# Editing a minibinder against a cricket ZZ domain-containing protein

The target was the cytoplasmic polyadenylation element-binding protein ZZ domain-containing protein of Gryllus longicercus, possibly just one domain of it.

Target sequence: MCWDSKVIPKSKKPLLTPINCAVQVIPWLLSDSNFIKSTSQNLDPQKTVFVGALHGMLNAEGLAKIMNDLFDGVVYAGIDTDKYKYPIGSGRVTFNNSRSYLRAVAAAFIEIKTMKFTKKVQVDPYLEDSLCSACNVQQGPYFCRELVCFRYYCHSCWHWHHSLDSMQSHKPMMRNAKGVGNSGSGSGGLMLVSNHSRSGN

Starting minibinder: GITIRKDKDNNIYIPLDESEMSMSLDELIERIREGLKRFKKETGIITEEQIEQIVEQIREILKEYREKGAKELNFLVRLKNNNQ

Predicted starting complex, target first:
Amino acid sequence: MCWDSKVIPKSKKPLLTPINCAVQVIPWLLSDSNFIKSTSQNLDPQKTVFVGALHGMLNAEGLAKIMNDLFDGVVYAGIDTDKYKYPIGSGRVTFNNSRSYLRAVAAAFIEIKTMKFTKKVQVDPYLEDSLCSACNVQQGPYFCRELVCFRYYCHSCWHWHHSLDSMQSHKPMMRNAKGVGNSGSGSGGLMLVSNHSRSGN
Amino acid sequence: GITIRKDKDNNIYIPLDESEMSMSLDELIERIREGLKRFKKETGIITEEQIEQIVEQIREILKEYREKGAKELNFLVRLKNNNQ
């Protein structure tokens, strides 16, 4: 149920009720999609995380503040948009140091609670094209996010390295070159040259 | 005119470009209302009551953003705002 500010009887001053307030209007500026802490021209993809399941009300400055409060060292946040410049629920955050970056990746998920929404946000490493770290010969499209590994593997080396019982629970992540795999897509941002795919959900 | 779109989840998108943002507030609001009425007729996913709720929220937002000199502004309208 929506509150009508034009007609408010004194005895009927409203509490917000969800039945009549079935609509929520969210403004979006182009500047809401990017936040840069400094004029740095180079953002390190190896210190960049992909963030998914973002609420549509969260802008880049808000994302930067939240991630900086939790992990420190944020220098860039970007919200992915569609061709009409509307947020699509994903974004990226770049840190200025490896410690902050690895803490964010290790958290894997964060819960954002505000007065207007609660959302569980996923935090993934930003993936690049890379050679297999084990063989150094084949392309390594399979990334293991576990800190004991934290490497790219080809298919054969993934299987071999993860044959140990203690590593069988590790799940490979792939850069989403075809719209399949994790929810990271490697394009966008003011100063990133990036191949990280996104899943667009 | 103002092109109003929806996605498969019935989120509604109302873009205002620089020409629309340069109109008087009252003229712009009426143009948005007319656009929403056409959208209601074409899609059936909103009611007249919801149109007025959308317009009222847009009017208040526009007062703020026009004072800040915004030259374009996009609106996303969610029909089930209390569920998540």

All structures and binding effects here are model predictions, and experiments might show something different.

## Candidate 1

The edit K80->L changed a binder loop residue whose backbone hydrogen-bonded to that of target A22. The predicted effect was neutral, so the starting design remained the parent. Leucine kept the bond and lay against target A22, V23 and Q24 in a shifted pose, but the extra contact brought no evident benefit.

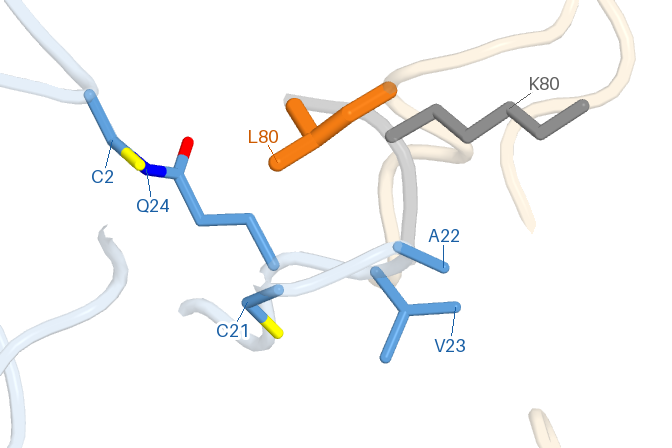
K80->L beside target A22, V23 and Q24, with the old side chain gray, the new one orange and target residues blue. These views use one predicted model apiece and draw its polar contacts as dashes; the text counts only contacts that most of the models share.

## Candidate 2

I54->W and I58->Y went together into the binder's third helix, where I54 rested on target V23 and I58 grazed V25. The pair scored below the parent. No reliable pose emerged; two large rings may have been too much to fit against these small valines.

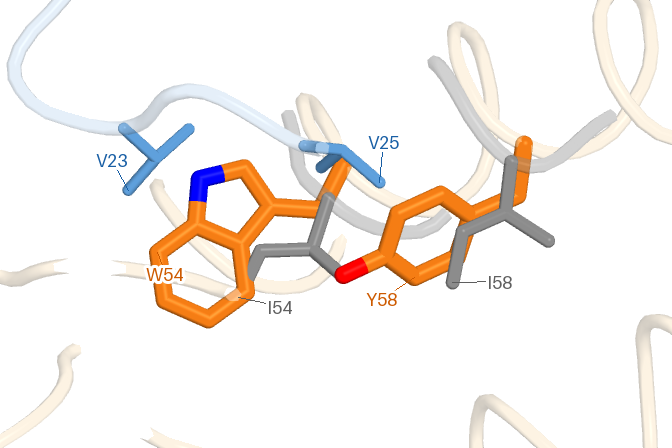
I54->W and I58->Y with target V23 and V25.

## Candidate 3

I61->M, in the third helix, and F75->Y, in the third strand, altered binder residues that both contacted target V25 and P27. The predicted effect was negative. The complex could not be placed with confidence. A hydroxyl might be unwelcome in this nonpolar patch, though the flexible methionine could equally have been responsible.

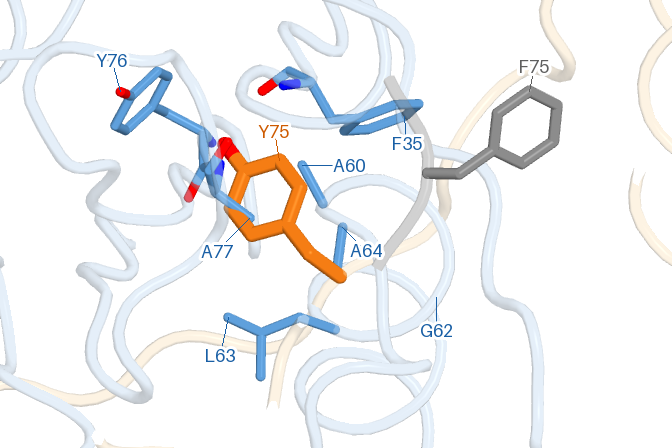
F75->Y, drawn with target residues including F35, L63 and Y76.

## Candidate 4

I54->M replaced the helix side chain lying on target V23. It scored level with the parent and was not kept. Its pose was uncertain, so this was only weak evidence that the position tolerates another aliphatic residue.

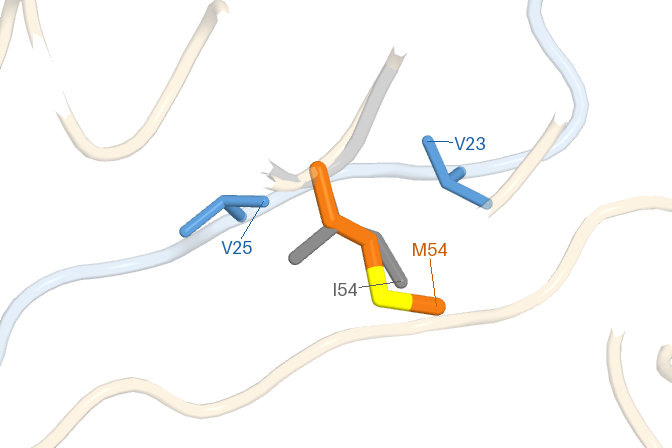
I54->M near target V23 and V25.

## Candidate 5

Y13->R was paired with L79->F. In the binder's second strand, Y13 leaned on target Y86, while L79, in the third, only brushed A22 and V23. The predicted effect was negligible, and the parent stayed. Arginine still met Y86 and formed a salt bridge with target D82, and phenylalanine reached C21 and V23. The pose also shifted, and binder V77 left target V25, so gains and losses may have cancelled.

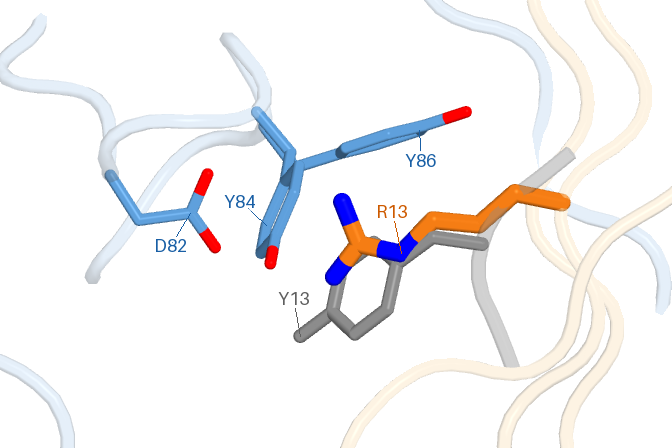
Y13->R among target D82, Y84 and Y86.

## Candidate 6

F75->I removed the binder's aromatic ring from target V25 and P27. This candidate scored below the parent. The model settled on no convincing pose. Since isoleucine is also hydrophobic, the site probably needed the reach or flat shape of phenylalanine.

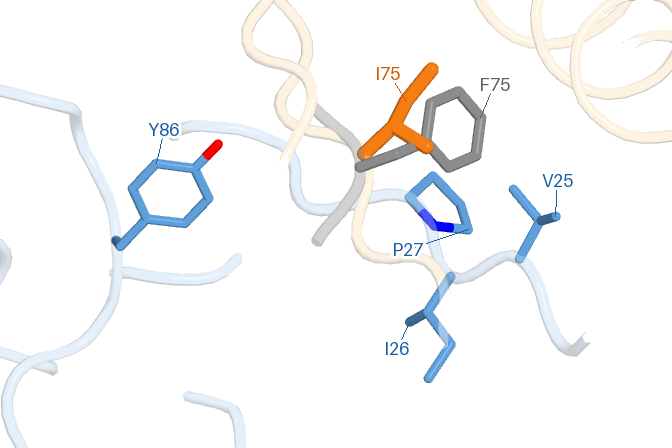
F75->I with target V25, I26, P27 and Y86.

## Candidate 7

N82->T changed a binder loop residue that had no consistent contact with the target. The score was essentially unchanged, and the edit was dropped. That was unsurprising for a peripheral position, although the pose was too uncertain to interpret.

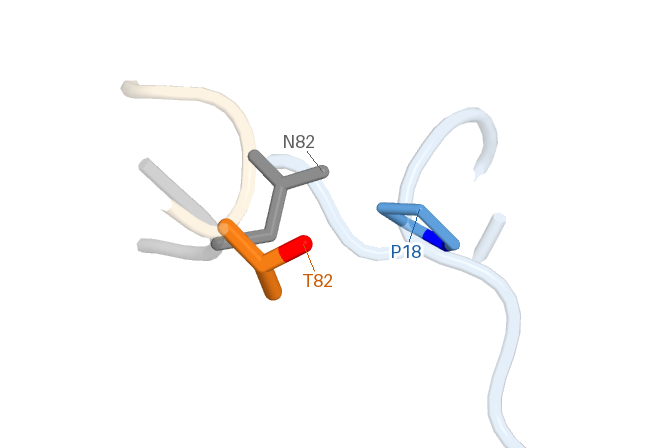
N82->T, shown with target P18.

## Candidate 8

L73->M and N74->V changed neighbours in the binder's third strand. L73 touched target P27 and L29, while N74 paired its backbone with W28 and set its side chain against W28 and Y86. The candidate scored far above the parent and replaced it, carrying both edits forward.

Methionine retained only L29, and valine kept the asparagine's contacts. Binder E72 gained a backbone hydrogen bond with target L30, extending the strand pairing, while binder Y13 reached Y84 and L76 reached Y86. Binder I14 lost its bond to Y86, and V77 loosened from V25. Valine favors strands and suits aromatic neighbours, which offered a plausible explanation, but neither edit was tested alone.

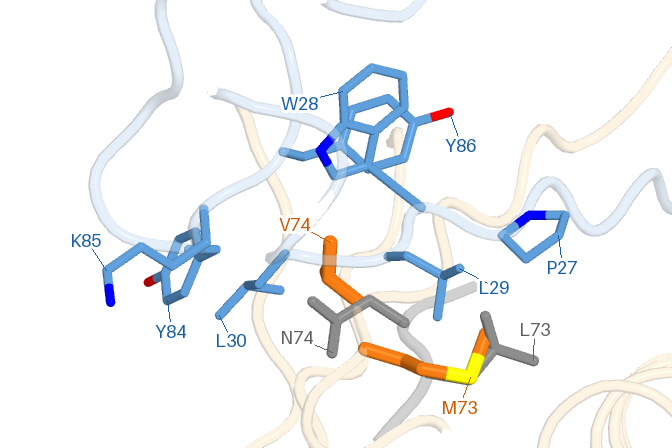
L73->M and N74->V against target P27 through L30 and Y86.

## Candidate 9

Q57->F and V77->S came next. From the third helix, binder Q57 hydrogen-bonded to the backbone of target V23 and V25 and lay against V25; V77, in the third strand, only skimmed V23 through V25. The predicted effect was strongly negative. No dependable pose was found. Phenylalanine cannot supply glutamine's side-chain hydrogen bonds, and serine may also have weakened the binder's own strand.

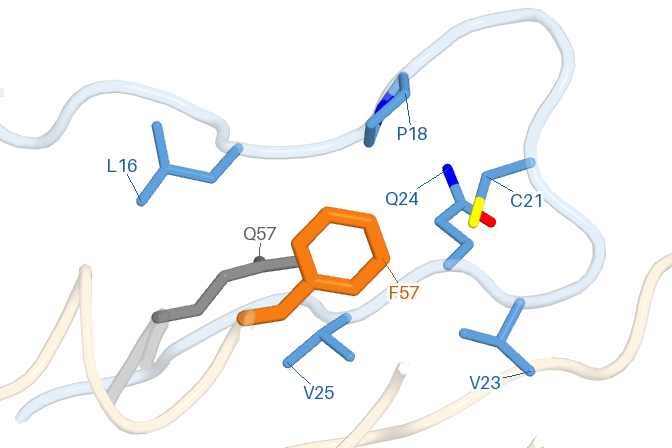
Q57->F near target V23, Q24 and V25.

## Candidate 10

R5->D reversed a charge in the binder's first strand. The arginine had hydrogen-bonded to target Y84 and rested against it, close to the likewise positive K83. With a positive predicted effect, this candidate became the parent. Aspartate preserved both interactions with Y84, and binder V74 now also touched target L30. Relief of the repulsion from K83 was the likely reason.

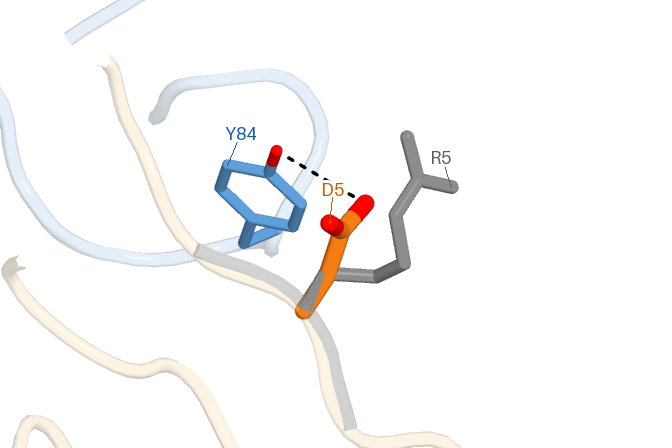
R5->D beside target Y84.

## Candidate 11

P15->L changed a residue of the binder's second strand with no stable target contact, and Q50->E changed a third-helix residue lying on target V23. Together they scored above the parent, and both were carried forward. Leucine reached target L30, glutamate stayed on V23, and binder K6 gained a backbone hydrogen bond to target Y84. Replacing proline may have regularized the strand while adding hydrophobic contact, though the glutamate's share could not be separated.

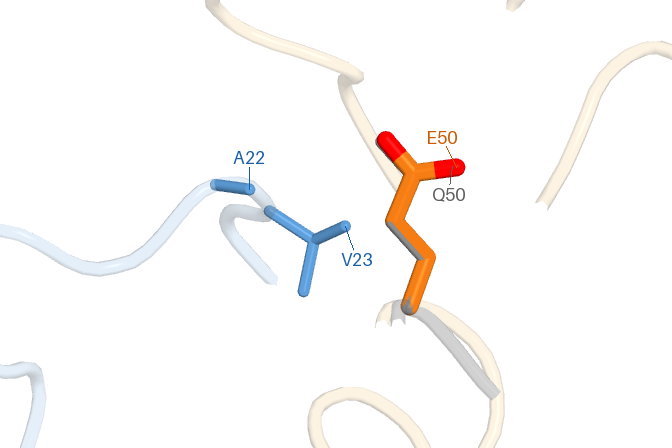
Q50->E next to target A22 and V23.

## Candidate 12

L15->V and E72->D shortened binder side chains that both touched target L30; E72, in a loop, also paired with its backbone. The result fell far below the parent. Aspartate kept its predecessor's contacts, but valine met target Y84 instead of L30, and the bond from binder K6 to Y84 disappeared. Poorer coverage of L30 may have contributed, with neither edit individually to blame on this evidence.

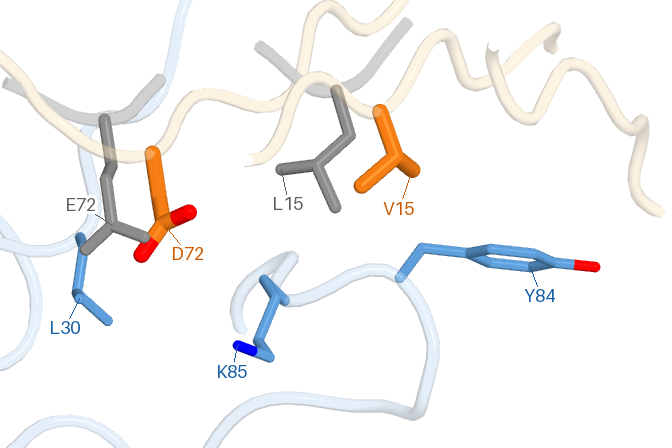
L15->V and E72->D with target L30, Y84 and K85.

## Candidate 13

V74->D put a charge where the binder's valine paired with the backbone of target W28 and nestled among W28, L30 and Y86. The predicted effect was sharply negative. The pose became unreliable. Neutral asparagine had been accommodated here, so the likely costs were burying a carboxylate and aspartate's poor fit to strands.

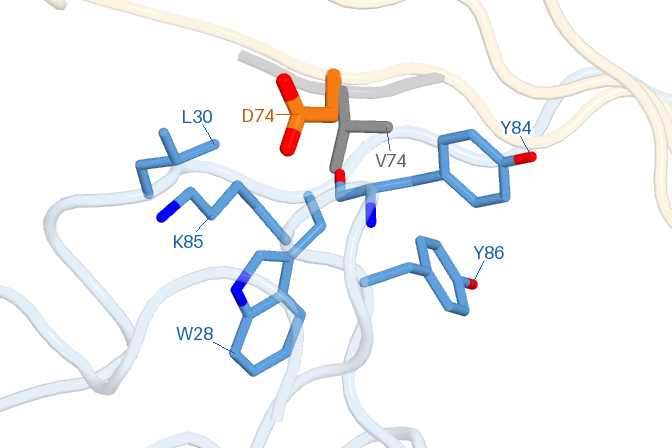
V74->D amid target W28, L30 and Y86.

## Candidate 14

E50->Q restored the binder's original residue against target V23, and E72->F placed a ring at the position that touched and backbone-bonded to L30. This combination scored far below the parent. Both positions kept their contacts, and binder Y65 gained a hydrogen bond to target S11, but V74 lost L30. These modest changes did not explain so large a drop, though each edit did remove a negative charge.

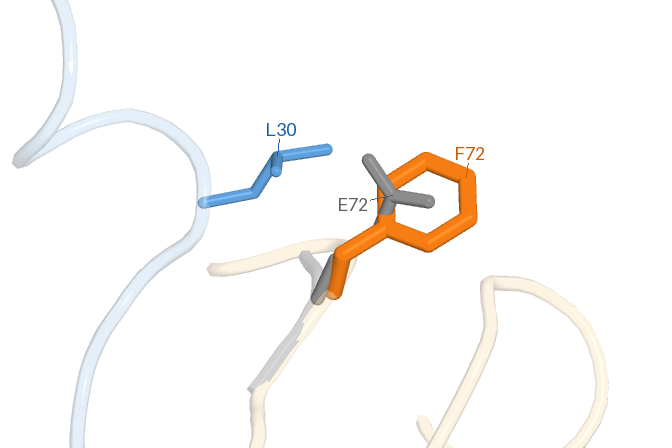
E72->F beside target L30.

## Candidate 15

E60->M changed a residue in the binder's third helix that lay against target L16. There was no appreciable predicted effect, and the parent stood. Methionine left L16 and merely grazed target M1, suggesting that this contact mattered little.

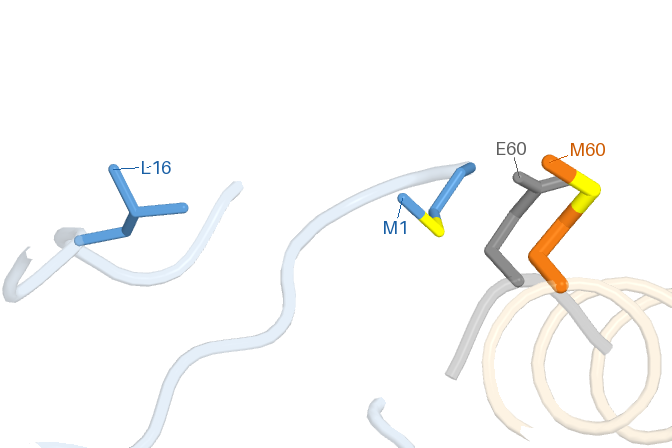
E60->M with target M1 and L16.

## Candidate 16

Y65->F removed a hydroxyl from the binder's helix residue covering target P27 and L29. It came with L76->I, at a strand position that paired with the backbone of I26 and touched I26 and Y86. The candidate scored below the parent. Isoleucine preserved those contacts, whereas phenylalanine lay against target K10 and S11 instead of P27 and L29. That loss was a plausible cause, although the branching of isoleucine could also have mattered.

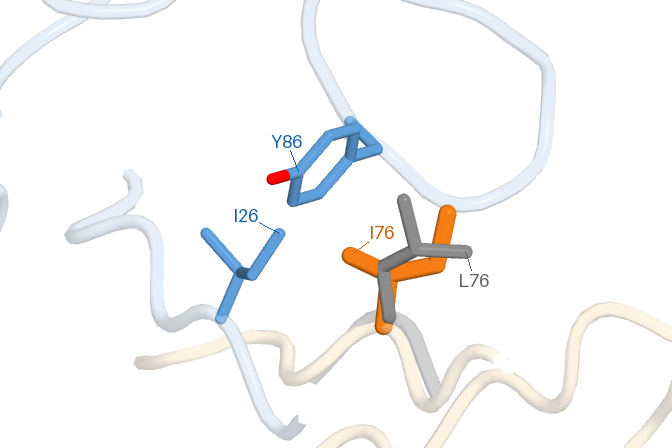
L76->I with target I26 and Y86.

## Candidate 17

L76->K put a long, charged side chain at the same binder position, beside target I26 and Y86. It scored about even with the parent and was not adopted. Lysine kept the backbone bond to I26 and the contact with Y86 but gave up side-chain contact with I26, while binder Y65 bonded to the backbone of target S11. Its aliphatic stem probably stood in for part of the leucine.

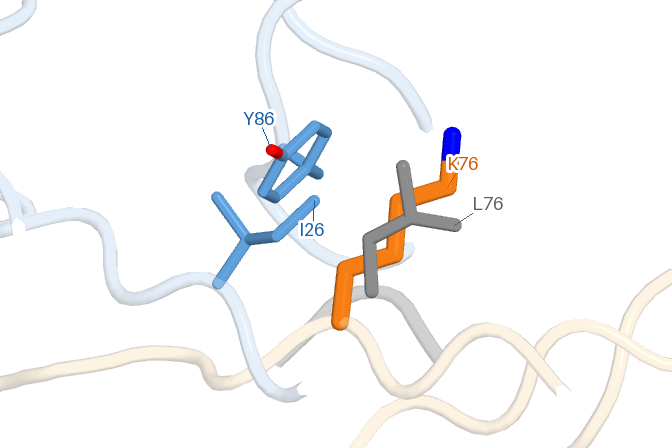
L76->K with target I26 and Y86.

## The final design and what the target wants

The best design was candidate 11, carrying R5->D, P15->L, Q50->E, L73->M and N74->V. It scored far above the start, with a confidently predicted interface.

Final sequence: GITIDKDKDNNIYILLDESEMSMSLDELIERIREGLKRFKKETGIITEEEIEQIVEQIREILKEYREKGAKEMVFLVRLKNNNQ

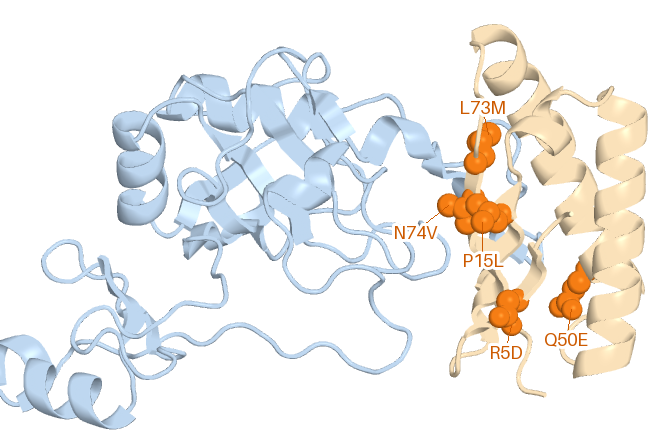
The whole final complex, with the target pale blue, the binder pale orange and side chains that differ from the start as orange spheres.

The predictions favored a binder strand paired along the target, with the backbones of binder E72, V74, L76, R78 and K80 bonded to target L30, W28, I26, Q24 and A22, respectively. Alongside it, they favored nonpolar cover for target V23, V25, P27 and L29, supplied by binder I54, I61, Y65, M73 and F75, with Q57 hydrogen-bonding to the target backbone.

The clearest single-edit lessons were to keep phenylalanine at binder position 75, a neutral residue such as valine at 74, and aspartate rather than arginine at 5, near target K83. Paired edits more tentatively supported leucine at 15 and glutamate at 50 and 72.

The predictions argued against aspartate at 74 and, less certainly, against bulky rings at 54, 57 and 58 or shorter side chains around target L30. Binder positions 60, 80 and 82 were indifferent to the edits tried, and 76 accepted lysine. Extra contacts alone did not ensure stronger predicted binding.